# A helical minibinder against a DUF2399 domain

The binder covers a surface of a bacterial DUF2399 domain-containing protein made up of two helices, the strand between them and the adjoining loops. This surface is largely nonpolar, with charged side chains along its rim.

Target sequence: MSLCLTIENQTTFHVWARQHCDSDALCIYTAGMPSPAWRAMYLRLLSELPVSTPVLHWGDVDEGGFRIASVLSRCVAESGHALRPWRMRPSDVPESLRRAAPTRTVERMVKYAHEAGWTDLAQELAGTKFVAEQEG

Starting binder: DESLERKLEIIKELYEVFFEPNREWFKIKKEAAKKNSKRLKKVEKQFELIVRVFEEAVEDILKQ

All structures and effects on binding here are informed estimates from a computational model, not measurements.

The binder's first helix runs from target Trp38 and Met41, past the strand bearing Leu26 and Ile28, to Cys21. Its second helix lies against target Met41 and Leu45 and forms salt bridges with Asp24, Arg44 and Glu48. Every substitution is in the binder, and each mutant is built on and compared with the incumbent, the best design so far.

## The Met41 patch and the charged rim

Upon Phe54→Tyr, the complex is predicted to form about as readily. Either ring, on the second helix, only grazes target Met41, so the added hydroxyl probably has little to act on. The starting design remains the incumbent.

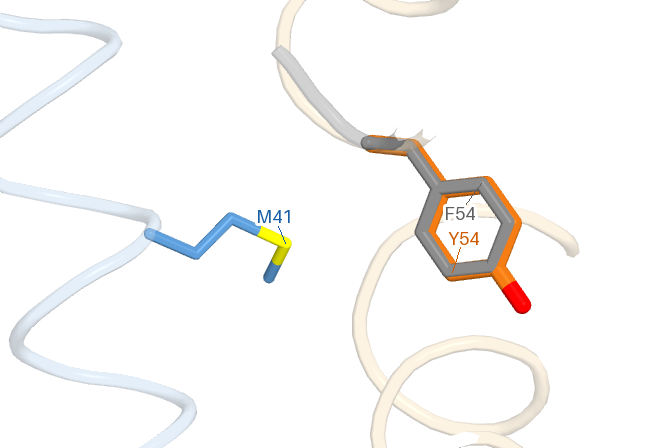
Phe54→Tyr beside target Met41, with the old side chain in gray, the new in orange and target residues in blue. Only one of the repeated predictions is pictured each time, with dashes for its possible hydrogen bonds; some don't hold up in repeat predictions, and the text doesn't count them.

The Phe18→Leu/Lys29→Phe/Arg52→Tyr/Glu56→Asn change seems to hurt predicted binding badly. Leu18 keeps target Ile28 and Met41, but Phe29 trades a hydrogen bond to the backbone of target Ala25 for contact with Ala17 and His20. Tyr52 and Asn56, being neutral, give up the salt bridges to target Glu48 and Arg44. These polar losses are a plausible joint cause.

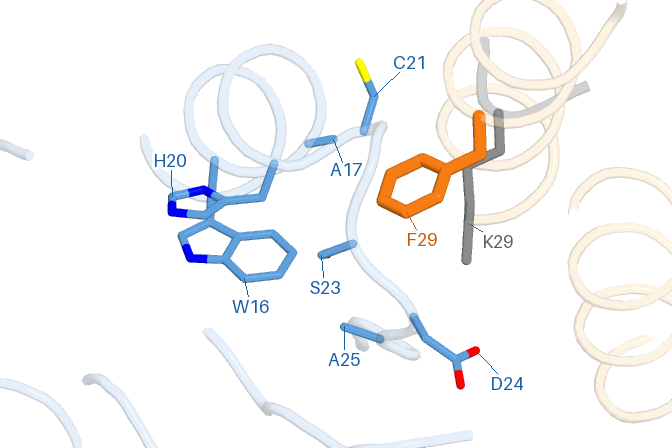
Lys29→Phe near target Ala17, His20, Cys21 and Ala25.

Binding is evaluated for Leu14→Ile/Val17→Thr/Pro21→Ala/Val53→Ile, which weakens it in the model. Ile14 loses target Trp38, the more polar Thr17 withdraws from the Tyr29–Ala31 stretch, and Ala21 shifts from target Phe13 to Tyr29. Ile53 keeps valine's partners, though nearby Glu56 loses its salt bridge. Looser packing of the first helix may contribute.

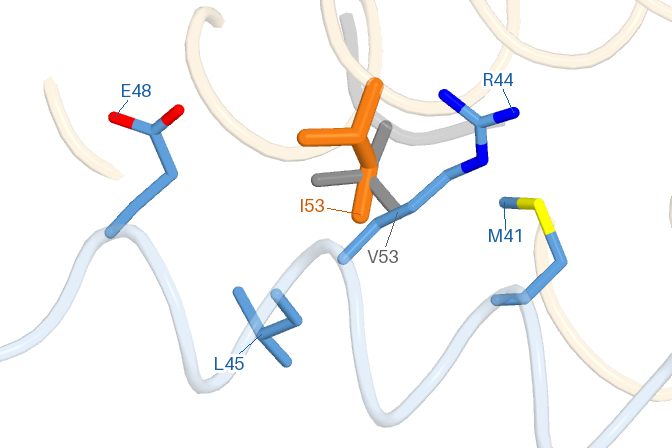
Val53→Ile among target Met41, Arg44 and Leu45.

Should Ala57→Thr be made, recognition of the target is expected to continue essentially unaltered. Both residues rest against target Met41, suggesting spare room late in the second helix but little reward for filling it.

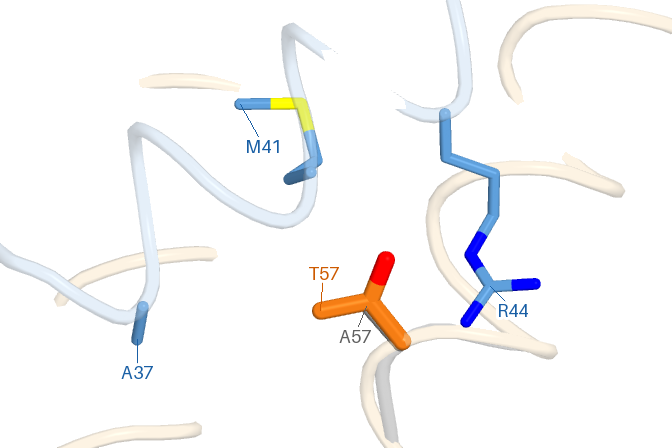
Ala57→Thr with target Ala37, Met41 and Arg44.

## The Leu45 patch and the strand

Probably, Leu49→Phe leaves the binder holding the target about as tightly in the model. The ring keeps target Leu45 and Glu48 and reaches target Met1 and Leu49. The binder's neighboring Ile50 and Val53 lose contacts, however, which may cancel the gain.

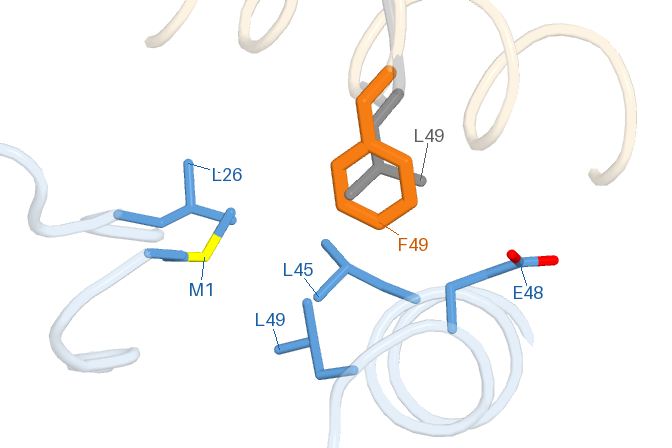
Leu49→Phe among target Met1, Leu45, Glu48 and Leu49.

On the matter of Phe26→Val/Lys42→Arg/Ile50→Phe/Ala57→Asp, predicted binding suffers greatly. Val26 no longer reaches target Leu26, while the bulkier Phe50 extends to target Ile28. Arg42 preserves the salt bridge to target Asp24, and Asp57 adds one to Arg44. Reshaped packing over the strand may outweigh that addition, although no substitution is isolated.

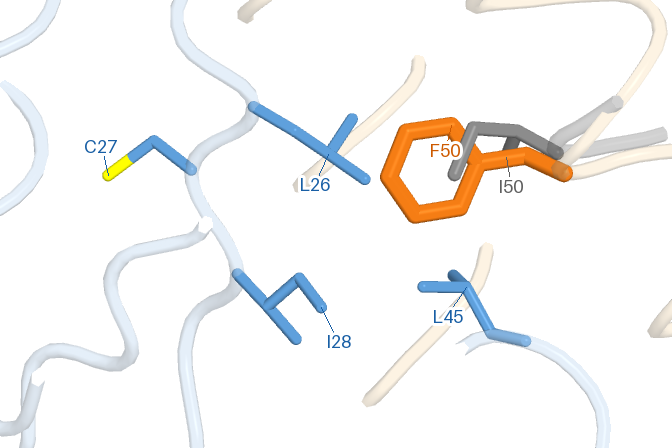
Ile50→Phe with target Leu26, Ile28 and Leu45.

Upon Leu14→Phe/Ile28→Ala/Lys29→Arg/Phe54→Val, the complex is predicted to form far less readily. Phe14 loses target Ala37 and Trp38, Ala28 scarcely reaches target Cys21, and Val54 leaves the interface. Arg29 bonds to the backbone of target Ser23 instead of Ala25 and leaves Cys21. The first helix thus appears to loosen at both ends of its footprint.

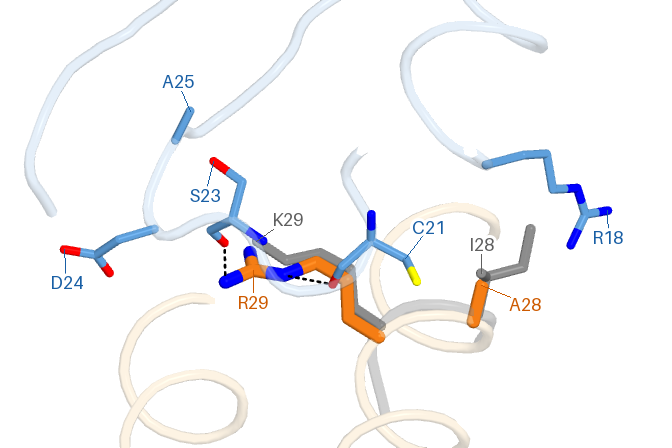
Lys29→Arg and Ile28→Ala near target Cys21, Ser23 and Ala25.

The Ile50→Arg change seems to hurt severely in the prediction. Isoleucine spans target Leu26 and Leu45; arginine abandons Leu45 and hydrogen-bonds to the backbone of target Cys27, while binder Phe26 loses its hold on target Leu26. One likely reading is that the hydrogen bond cannot repay placing a charge among nonpolar side chains.

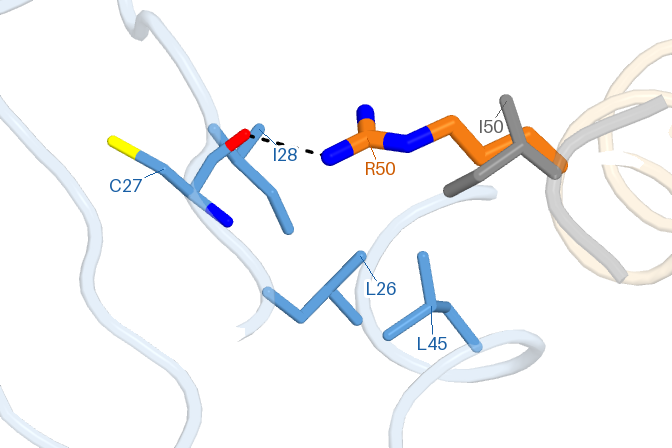
Ile50→Arg beside target Leu26, Cys27 and Leu45.

Binding is evaluated for Leu14→Ile/Phe18→Met/Ala32→Leu/Leu49→Trp, which greatly weakens it in the model. Met18 adds target Trp38 and Tyr42, Leu32 adds target Arg18, and Trp49 spreads widely and hydrogen-bonds to target Glu48. Against this, Ile14 again loses target Trp38, and binder Phe26, Lys29 and Glu56 each lose packing. Broader contact need not mean better fit.

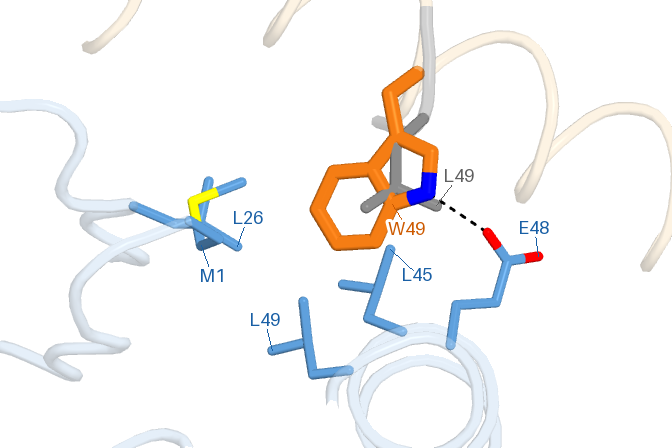
Leu49→Trp among target Met1, Leu26, Leu45, Glu48 and Leu49.

## The Cys21 edge and the opposite helix

Should Ile28→Met be made, recognition of the target is expected to improve. Methionine, late in the first helix, keeps target Cys21 and also reaches Arg18, while binder Asn22 gains a hydrogen bond to the backbone of target Cys27. A long, unbranched side chain may settle along this edge more easily than isoleucine. This mutant becomes the incumbent.

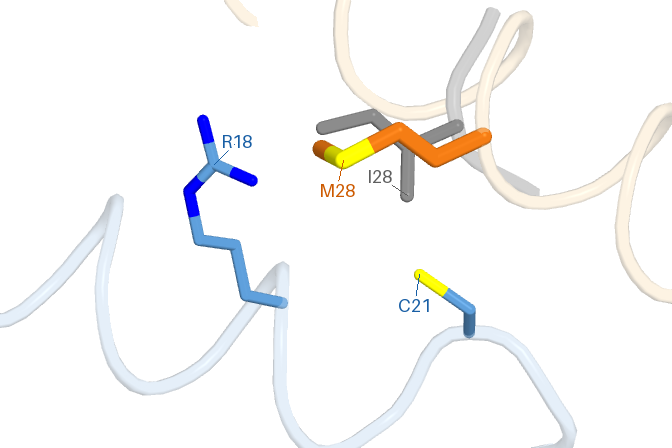
Ile28→Met against target Arg18 and Cys21.

Probably, Leu14→Phe/Val17→Ile/Gln46→His/Arg52→Lys leaves the modelled binder holding the target far less tightly. Phe14 again lacks target Trp38, Ile17 loses target Thr30, and His46 forfeits glutamine's hydrogen bonds to target Asp24. Lys52 retains the salt bridge to target Glu48, making the other substitutions likelier causes.

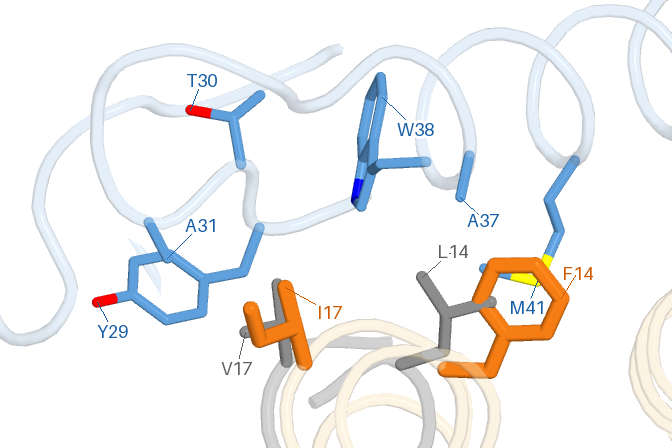
Val17→Ile and Leu14→Phe near target Tyr29, Ala31, Trp38 and Met41.

On the matter of Ala57→Thr, now alongside Met28, predicted binding is essentially unaffected. Threonine keeps target Met41 and this time hydrogen-bonds to Arg44. That arginine already pairs with binder carboxylates, so another polar partner may add little. The incumbent keeps alanine.

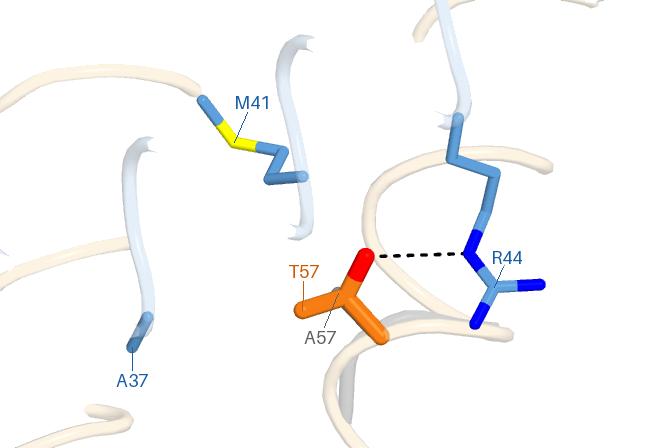
Ala57→Thr near target Met41 and Arg44.

Upon Leu49→Pro, the complex is predicted to form much less readily. Proline only brushes target Leu45 and Glu48, and binder Gln46 loses its bond to the backbone of target Asp24. Lacking an amide hydrogen, proline probably also distorts the second helix, which phenylalanine would not.

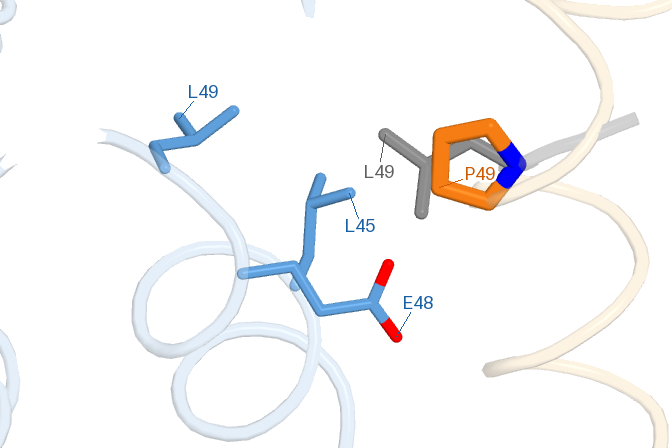
Leu49→Pro facing target Leu45, Glu48 and Leu49.

## The first helix across the strand

The Val17→Ala/Phe18→Tyr/Trp25→Tyr/Lys29→Ala change seems to hurt predicted binding greatly. Ala17 and Ala29 are too short to do more than graze the target, and the lysine's backbone hydrogen bond disappears. Tyr18 keeps its partners, whereas Tyr25 bonds to the backbone of target Ala25 but loses Trp16, Leu26 and Cys27. Thinner coverage probably contributes.

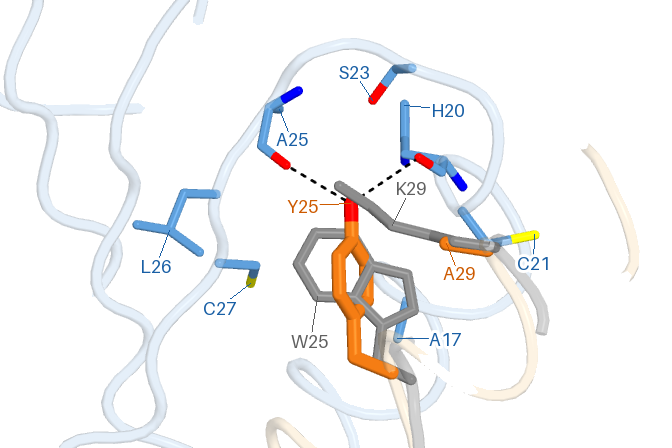
Trp25→Tyr and Lys29→Ala around target Ala17, Cys21, Ala25 and Leu26.

Binding is evaluated for Phe18→Trp/Gln46→Glu/Arg52→Val/Val53→Thr, which sharply weakens it in the model. Trp18 touches more of the nonpolar patch, and Thr53 stays against target Met41 and Leu45. However, Glu46 replaces hydrogen bonds to target Asp24 with a nearby like charge, and Val52 cannot pair with target Glu48. Poorer electrostatics offer a reasonable, unisolated explanation.

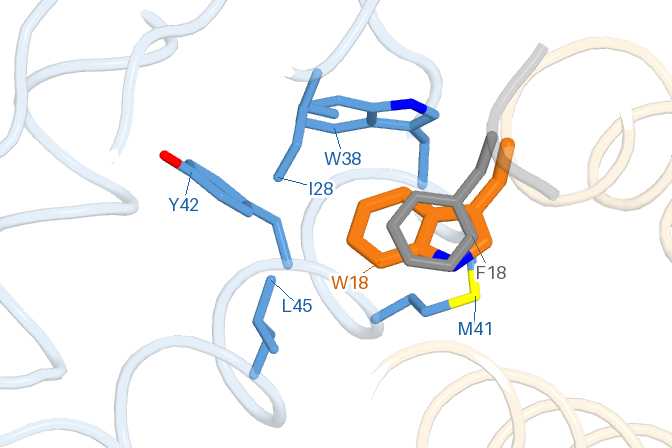
Phe18→Trp among target Ile28, Trp38, Met41, Tyr42 and Leu45.

Should Pro21→Ile be made, recognition of the target is expected to deteriorate. Isoleucine keeps target Phe13 and adds Tyr29, but binder Asn22 loses its hydrogen bond and Met28 leaves target Cys21. Proline may set a local helix shape that positions the following residues.

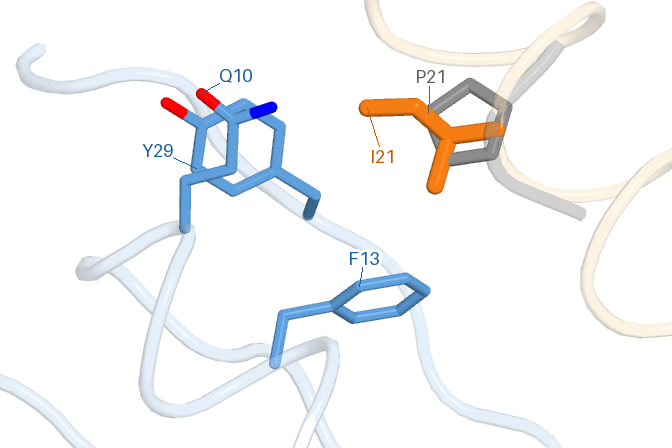
Pro21→Ile beside target Phe13 and Tyr29.

Probably, Glu13→Asp/Asn22→Thr/Trp25→Phe/Asn36→Asp leaves the modelled binder holding the target more tightly. Phe25 gives up target Trp16 and a backbone hydrogen bond to Ala17, but covers Ala17, Cys21, Leu26 and Cys27. Thr22 loses asparagine's bond and only skims the strand, Asp13 grazes target Ser35, and Asp36, in the binder's loop, makes no lasting contact. Binder Phe18 gains target Trp38 and Tyr42, but so it does in a poorer mutant, and the contacts do not clearly explain the improvement. All four substitutions pass into the new incumbent.

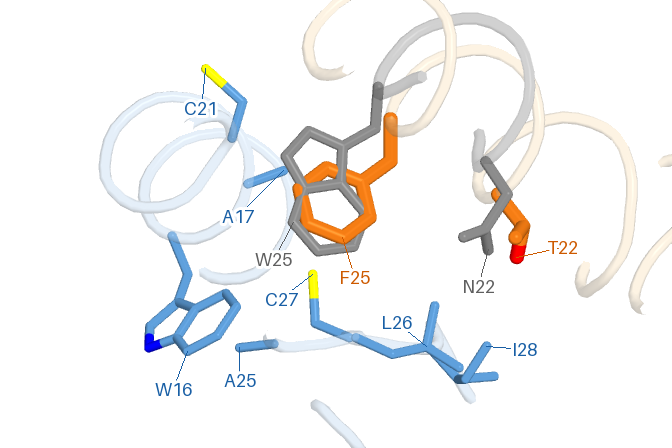
Trp25→Phe and Asn22→Thr near target Ala17, Cys21, Leu26 and Cys27.

On the matter of Leu14→Ile/Met28→Gly/Lys29→Met/Ile50→Leu, predicted binding suffers heavily. Ile14 keeps target Trp38 here and adds Ala37. Gly28, however, nearly vacates the Cys21 edge, Met29 cannot make lysine's hydrogen bonds to the target backbone, and Leu50 loses target Leu45. Glycine may also destabilize the helix.

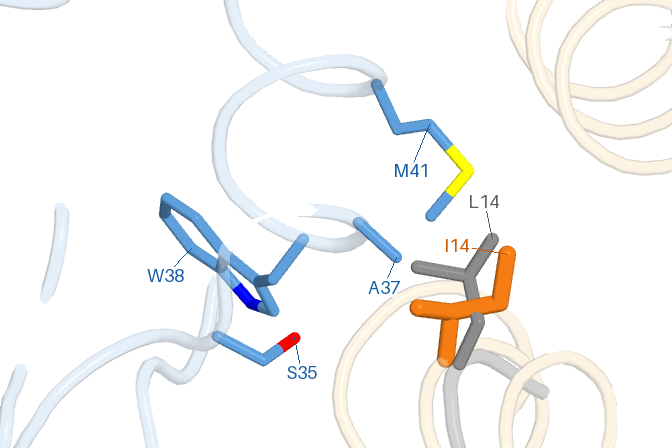
Leu14→Ile near target Ala37, Trp38 and Met41.

Upon Met28→Gln, the complex is predicted to form about as readily. Glutamine retains target Cys21 but loses Ala17 and Arg18, suggesting that a long, flexible side chain matters more than those extra contacts. The incumbent keeps methionine.

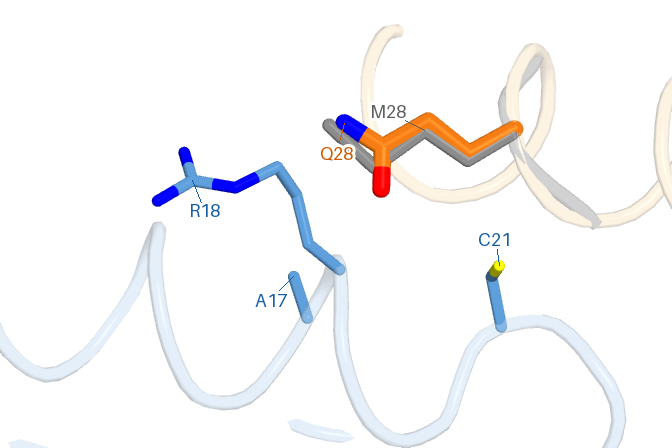
Met28→Gln with target Ala17, Arg18 and Cys21.

## The interface as a whole

The best design carries Glu13→Asp/Asn22→Thr/Trp25→Phe/Ile28→Met/Asn36→Asp and is predicted to bind better than the start, with a confidently modelled interface.

Final binder: DESLERKLEIIKDLYEVFFEPTREFFKMKKEAAKKDSKRLKKVEKQFELIVRVFEEAVEDILKQ

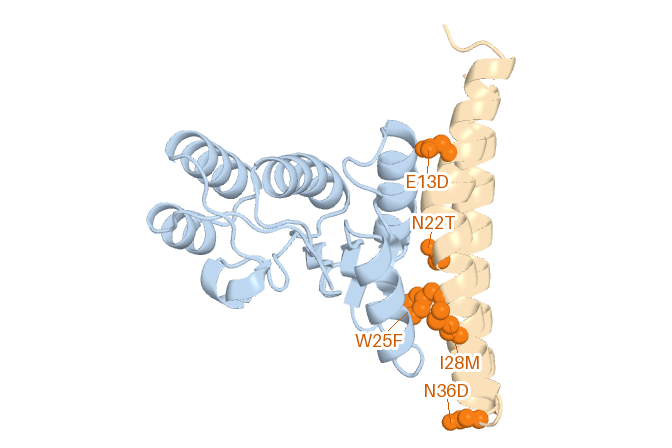
The final complex, with the target in pale blue, the binder in pale orange and side chains that differ from the start as orange spheres.

The predictions favor a nonpolar center: binder Leu14 and Phe18 against target Trp38 and Met41, Val17 by Ala31, Phe25 and Phe26 over Leu26, and Leu49, Ile50 and Val53 around Leu45. They favor proline at binder position 21 and a long, unbranched residue at 28, against target Cys21. Binder position 49 tolerates phenylalanine, 54 tyrosine and 57 threonine, without evident gain.

At the rim, the favored designs keep binder Lys29 bonded to the target backbone, Lys42 and Gln46 at target Asp24, Arg52 at Glu48, and Glu56 and Asp60 at Arg44, although none of these is substituted alone. The clearest things to avoid are arginine at binder position 50, proline at 49 and, less severely, isoleucine at 21. More tentatively, the predictions disfavor very small residues at 28 or 29, an acid at 46, and bulk added at the expense of polar pairings.